# Editing an antibody against an acyl carrier protein

The target is the acyl carrier protein of a Syntrophomonadaceae bacterium: MREKKSTLINVIREMVAEVLEIQLSTVSLDSRFGKDLKEDSLAVTEILLQLEEKYGIDIPEDTAQDIGTVRDLVEYMEKRFKEG

The starting antibody Fv, with heavy chain (HC) and light chain (LC) each numbered sequentially: VH: EVQLQQSGPELVKPGASVKISCKASGYTSDSYTMNWMKQSPEKSLEWIGEIKSGTGSTTDNQKFKAKATLTVDKSSSTAYMQLKSLTSEDSAVYYCARSRLEYWGQGTSVTVSS VL: DIVLTQSPASLAVSLGQRATISCRASESVRFRRFNLMQWYQQKPGQPPKVLIYAASILESGVPARFSGSGSGTDFSLNIHPVEEDDIAMYFCQQNLKRPLTFGGGTKLEIK

Every structure described here, and every gain or loss in binding, is a computed estimate rather than a measurement.

## The heavy-chain loops and LC CDR1

What happens when HC threonine 33 to serine in CDR1 and HC arginine 100 to histidine in CDR3 are combined with LC phenylalanine 34 to serine in CDR1?

Predicted affinity is much lower, so the starting design remains the incumbent, the best design so far. There, HC Thr33 hydrogen bonds to target Glu18, HC Arg100 forms a salt bridge with target Glu46, and LC Phe34 rests against target Ser41, Leu42 and Thr45. The variant cannot be placed reliably on the target, so its contacts are unknown. Losing both a positive charge and a broad packing surface is a plausible cause.

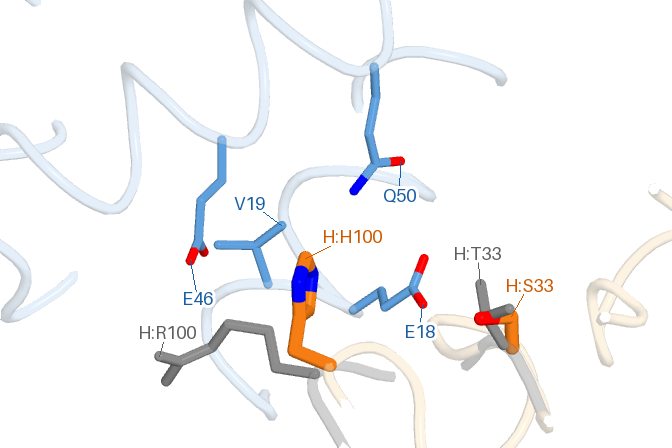
HC arginine 100 to histidine and threonine 33 to serine are overlaid on the incumbent's pose, with old side chains gray, new ones orange, and target Glu18, Val19, Glu46 and Gln50 blue. Each close-up shows one of several predicted models, with close polar atoms joined by dashes; a bond that most other predictions lack is treated as absent in the text.

How does the design respond to tyrosine 27 to phenylalanine, lysine 52 to phenylalanine and arginine 98 to histidine, one in each HC CDR?

The set is predicted to be severely damaging. HC Tyr27 only grazes target Glu21, but HC Lys52 and HC Arg98 form salt bridges with target Glu18 and Glu21, respectively. No dependable pose emerges for the variant, perhaps because phenylalanine and a mostly neutral histidine cannot replace those charges.

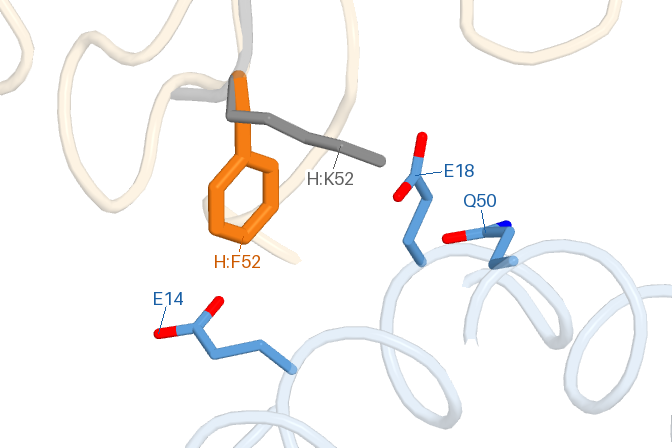
HC lysine 52 to phenylalanine is laid onto the incumbent's pose beside target Glu14, Glu18 and Gln50.

Suppose the edits all fall in the LC: phenylalanine 34 to histidine, framework tyrosine 53 to phenylalanine, and leucine 96 to phenylalanine in CDR3. What follows?

Predicted affinity drops steeply. In the incumbent, LC Phe34 and LC Tyr53 both lie against target Leu42, while LC Leu96 meets target Leu49. Reshaping so much of this hydrophobic contact at once may spoil the fit, but the variant's placement is uncertain and no single edit can be blamed.

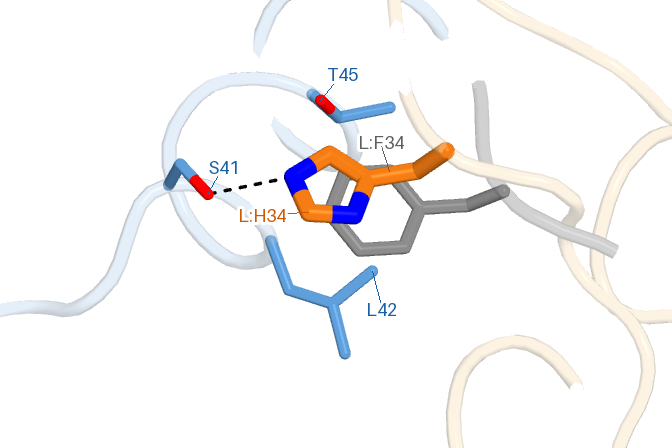
LC phenylalanine 34 to histidine appears with target Ser41, Leu42 and Thr45.

What comes of HC lysine 52 to arginine together with arginine 32 to tryptophan and phenylalanine 34 to leucine in LC CDR1?

This variant has far lower predicted affinity and no trustworthy pose. LC Arg32 normally pairs with target Glu52, hydrogen bonds to the backbone of target Ile59, and lies along that residue and Leu48. A rigid, uncharged tryptophan may fit poorly there, and LC Leu34 offers less surface than the ring it replaces. The HC edit, by contrast, conserves the charge that faces target Glu18.

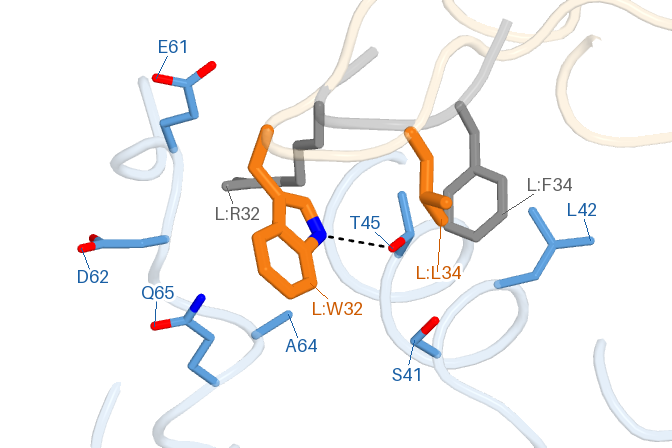
LC arginine 32 to tryptophan and phenylalanine 34 to leucine are drawn near target Leu42, Thr45, Glu61 and Gln65.

How do HC tyrosine 32 to isoleucine, HC threonine 33 to asparagine and LC phenylalanine 31 to methionine, all in CDR1 loops, fare together?

They are predicted to be highly damaging. HC Tyr32 only brushes target Glu18, whereas HC Thr33 hydrogen bonds to it, and LC Phe31 nestles among target Thr45, Leu48, Leu49 and Glu52. Flexible methionine may cover that helical surface less well than a ring, although the variant yields no reliable structure to confirm it.

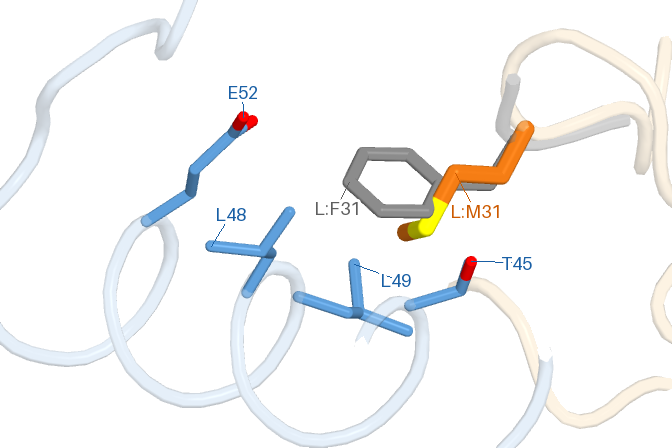
LC phenylalanine 31 to methionine is superimposed on the incumbent's pose among target Thr45, Leu48, Leu49 and Glu52.

What if a continuous stretch of HC CDR1 changes, with serine 31 to threonine, tyrosine 32 to histidine and threonine 33 to glutamine?

Predicted affinity is again much lower. HC Ser31 sits against target Ala17 and Glu18, and HC Thr33 bonds to that glutamate through both backbone and side chain. Larger residues at these positions could displace the loop, but the new contacts cannot be modelled with confidence.

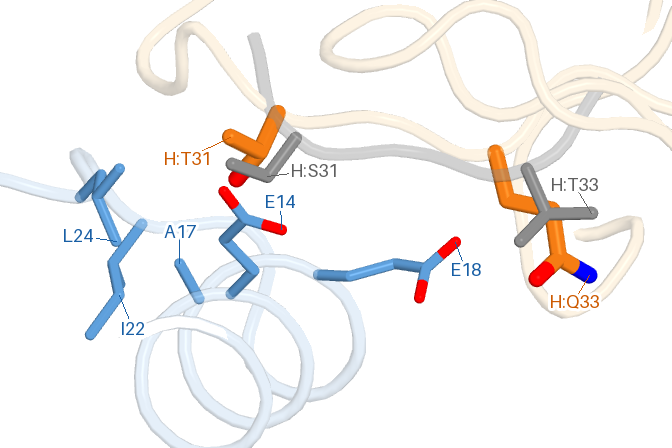
HC serine 31 to threonine and threonine 33 to glutamine are shown with target Glu14, Ala17, Glu18 and Ile22.

What is the effect of HC serine 99 to threonine in CDR3, LC arginine 33 to lysine in CDR1 and LC asparagine 95 to leucine in CDR3?

The combination is predicted to be strongly damaging and leaves the pose unresolved. LC Arg33 and LC Asn95 scarcely reach target Glu61 and Leu49, respectively, while HC Ser99 touches and hydrogen bonds to target Glu18. Threonine's extra methyl might crowd that site, but the contacts do not readily explain so large a loss.

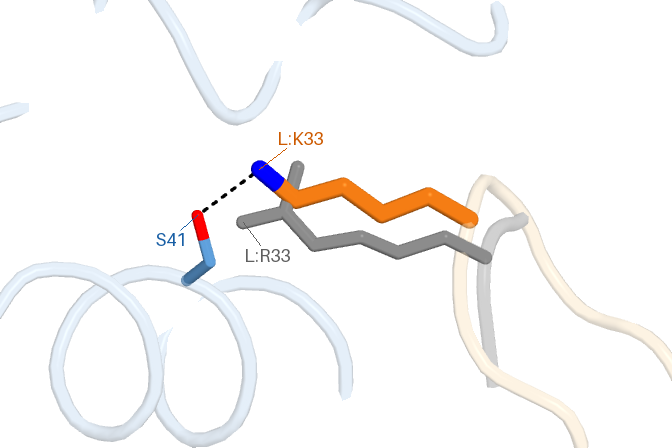
LC arginine 33 to lysine is drawn beside target Ser41.

## Around target Glu18, Thr45 and Leu48

Where do HC lysine 52 to arginine, HC serine 99 to arginine and LC arginine 32 to leucine take the design?

Predicted affinity is higher, and all three edits pass into a new incumbent. LC Leu32 gives up arginine's salt bridge to target Glu52 and hydrogen bond to target Ile59, and lies against target Thr45, Leu48, Ile59 and Glu61. Leucine plausibly suits this partly hydrophobic patch. HC Arg52 contacts target Glu18 without the former salt bridge, and HC Arg99 loses serine's bond to that residue, only skimming target Val19 and Glu21.

Elsewhere, HC Tyr32 settles against target Glu21 and LC Arg30 gains a salt bridge with target Glu61. Credit belongs to the set, particularly as HC Arg52 also occurs in an earlier, losing variant.

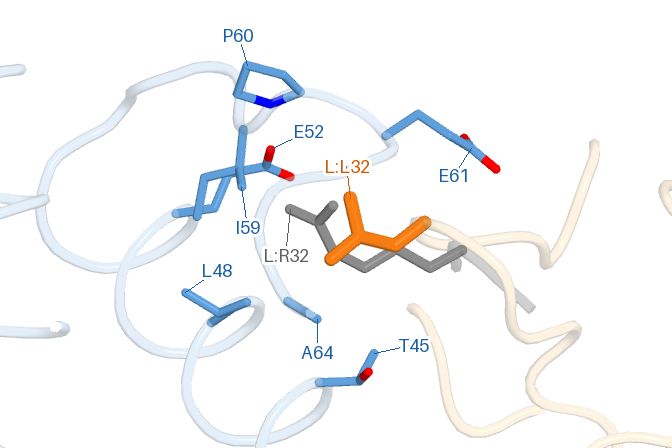
LC arginine 32 to leucine is shown among target Thr45, Leu48, Glu52, Ile59 and Glu61.

From this incumbent, what do HC tyrosine 32 to asparagine, LC leucine 32 to asparagine and LC leucine 96 to threonine do?

They lower predicted affinity sharply, and no credible pose remains. The edits replace the HC Tyr32 ring on target Glu21, LC Leu32 on target Leu48 and Ile59, and LC Leu96 on target Leu49. Each replacement is more polar and probably costlier to bury.

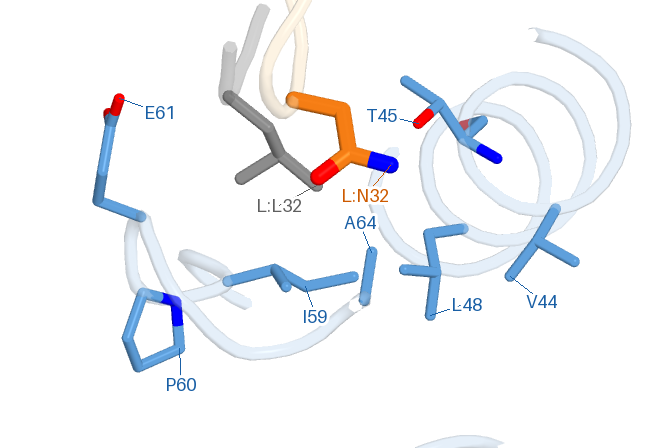
LC leucine 32 to asparagine is overlaid on the incumbent's pose near target Thr45, Leu48, Ile59 and Glu61.

How does a variant with HC threonine 33 to asparagine, HC arginine 100 to histidine and LC phenylalanine 34 to isoleucine compare?

It is predicted to be damaging, though less drastically. HC Arg100 forms salt bridges with target Asp40 and Glu46, whereas histidine hardly reaches target Val19 and Glu46. HC Asn33 loses the hydrogen bond to target Glu18, and LC Ile34 keeps target Leu42 and Thr45 but releases Ser41. LC Arg33 gains contact with target Glu61, apparently too little to offset these losses.

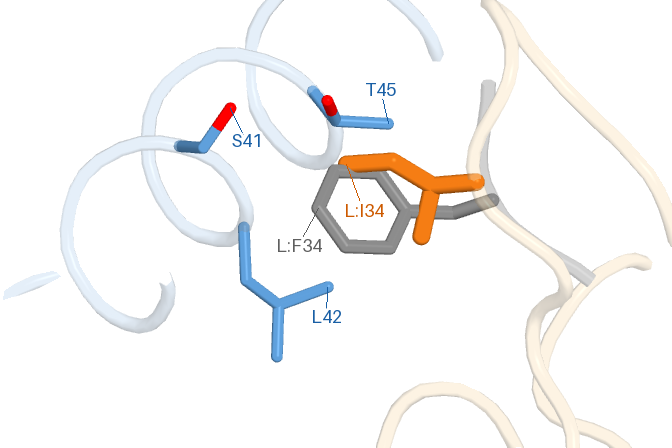
LC phenylalanine 34 to isoleucine appears beside target Ser41, Leu42 and Thr45.

What results from HC threonine 33 to isoleucine, joined by glycine 54 to valine and threonine 55 to serine in HC CDR2?

These edits are predicted to be advantageous and are carried forward. HC Ile33 trades a hydrogen bond to target Glu18 for packing against it. HC positions 54 and 55, previously without lasting contact, now both hydrogen bond to that glutamate through their backbones, and HC Val54 also leans on target Glu14 and Glu18. CDR2 may thus satisfy the carboxylate while nonpolar side chains cover its stem. HC Ser31 also gains a hydrogen bond to the target Ile22 backbone, and HC Arg52 gains one to target Gln50.

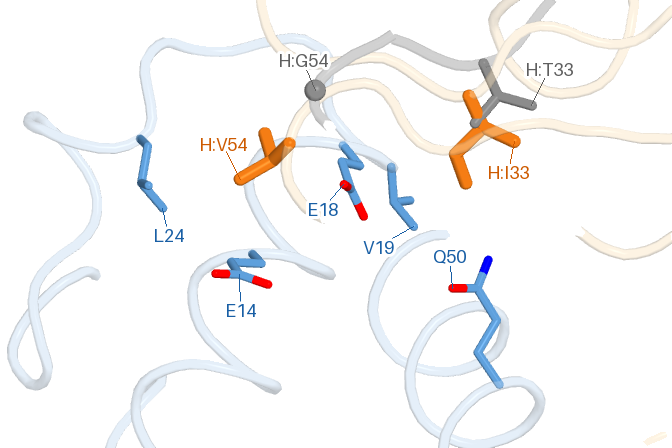
HC glycine 54 to valine and threonine 33 to isoleucine are drawn with target Glu14, Glu18, Val19 and Gln50.

What about HC serine 31 to tyrosine and HC arginine 52 to leucine, with arginine 98 to proline in LC CDR3?

Predicted affinity falls far below the incumbent's, and the variant's position is uncertain. HC Arg52 by now makes a salt bridge with target Glu18 as well as its bond to target Gln50, and leucine can supply neither. Tyrosine may be too large where HC Ser31 meets target Ala17 and Ile22. LC Arg98 only grazes target Glu53, but proline could alter its loop.

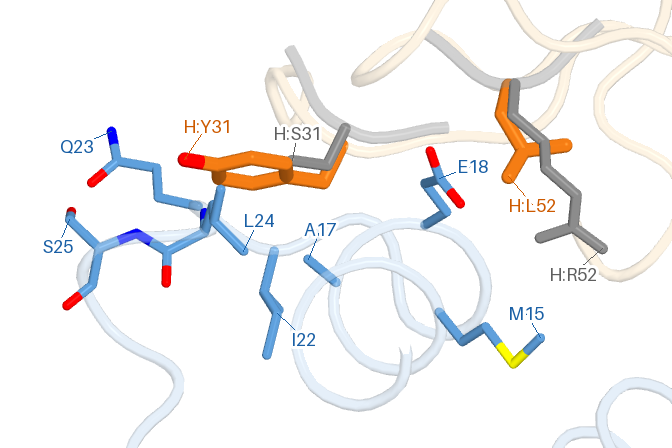
HC serine 31 to tyrosine and arginine 52 to leucine are laid onto the incumbent's pose near target Met15, Ala17, Glu18 and Ile22.

## The target surface from Ser41 to Glu61

How do the LC edits arginine 33 to glycine, asparagine 95 to leucine and arginine 98 to lysine perform?

Predicted affinity rises, making this variant the incumbent. LC Arg33 only brushes target Ser41, but the glycine backbone hydrogen bonds to target Glu61, perhaps because the loop can bend more freely. LC Lys98 turns a marginal contact with target Glu53 into packing and a salt bridge. LC Leu95, like the asparagine, hardly touches target Leu49. Across the interface, HC Ser29 shifts its packing from target Glu21 to Gln23, and HC Arg99 loses a backbone hydrogen bond to target Glu21.

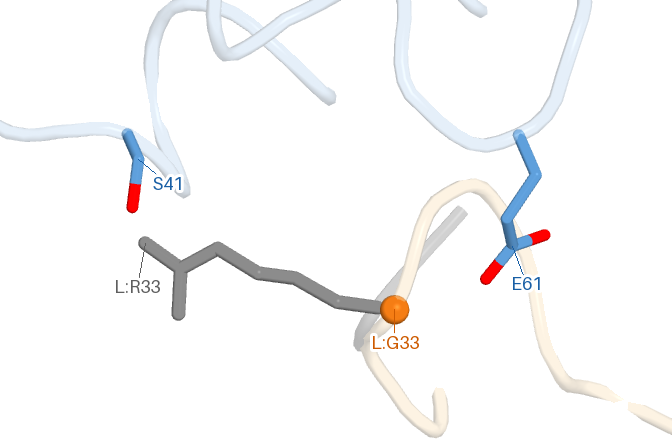
LC arginine 33 to glycine is shown with target Ser41 and Glu61.

What happens with HC serine 31 to glycine, HC isoleucine 33 to proline and LC leucine 32 to arginine?

The variant is predicted to be very damaging. LC Arg32 recovers its bonds to target Glu52 and the Ile59 backbone, but of leucine's packing partners it keeps only target Leu48. HC Gly31 loses serine's hold on target Ala17 and Ile22. HC Pro33 still touches target Glu18, yet HC Arg52 stops packing there and HC Ser29 loses its bond to target Ile22, suggesting that glycine and proline rearrange CDR1. New contacts, including a salt bridge from HC Arg99 to target Glu46, do not appear to compensate.

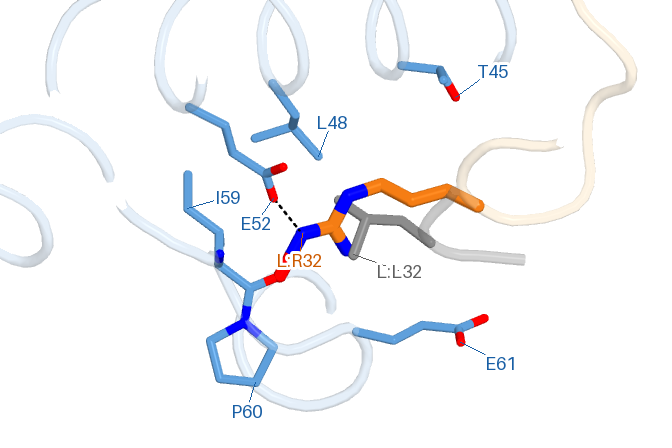
LC leucine 32 to arginine appears among target Thr45, Leu48, Glu52, Ile59 and Glu61.

What follows from HC glutamate 102 to alanine in CDR3, LC phenylalanine 34 to histidine in CDR1 and LC isoleucine 57 to asparagine in CDR2?

The set is predicted to be advantageous and is kept. LC His34 retains the ring's contacts with target Leu42 and Thr45, though not Ser41. Neither of the other positions has a lasting target contact before or after. HC Arg100 regains a salt bridge with target Asp40 and LC Ala54 meets target Leu42, while HC Ser29 leaves target Gln23 and LC Leu96 leaves target Leu49.

The edited residues' contacts do not explain the gain, although removing a negative charge may help against so acidic a surface. LC His34 also occurs in an earlier variant with much lower predicted affinity, so the surrounding sequence matters.

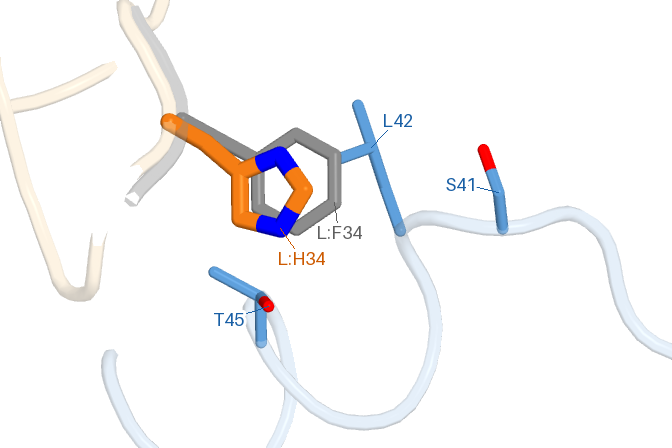
LC phenylalanine 34 to histidine is drawn against target Ser41, Leu42 and Thr45.

## The whole interface

This incumbent is the best design overall, with far higher predicted affinity than the start: VH: EVQLQQSGPELVKPGASVKISCKASGYTSDSYIMNWMKQSPEKSLEWIGEIRSVSGSTTDNQKFKAKATLTVDKSSSTAYMQLKSLTSEDSAVYYCARRRLAYWGQGTSVTVSS VL: DIVLTQSPASLAVSLGQRATISCRASESVRFLGHNLMQWYQQKPGQPPKVLIYAASNLESGVPARFSGSGSGTDFSLNIHPVEEDDIAMYFCQQLLKKPLTFGGGTKLEIK

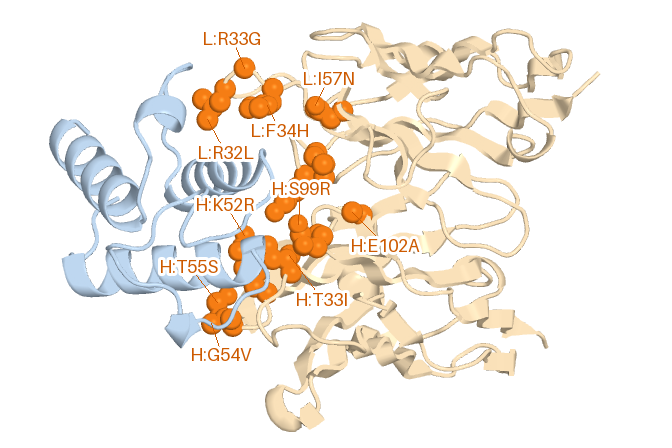
The final complex shows the target in pale blue and the binder in pale orange, with side chains that differ from the start as orange spheres.

The predictions favor positive side chains facing the target's acids. HC Arg52 pairs with target Glu18, HC Arg98 with target Glu21, HC Arg99 with target Asp40, and HC Arg100 with target Asp40 and Glu46. LC Arg30 and LC Lys98 do the same for target Glu61 and Glu53. Backbone hydrogen bonds add to these, from HC Val54 and Ser55 to target Glu18 and from LC Gly33 to target Glu61.

They also favor close packing: an aromatic ring at LC 31 over target Leu48 and Leu49, leucine at LC 32 beside target Ile59, and phenylalanine or, in a suitable context, histidine at LC 34 over target Leu42. In HC CDR1, the preferred pattern is small serines at 29 and 31 bonding to the target Ile22 backbone, with HC Tyr32 and Ile33 against target Glu21 and Glu18.

Variants tend to fare worse when they remove the positive charges at HC 52, 98 or 100, put small polar residues on the target's leucines, or replace HC Ser31. Because the edits always come in groups, these predicted preferences describe combinations more securely than any single residue.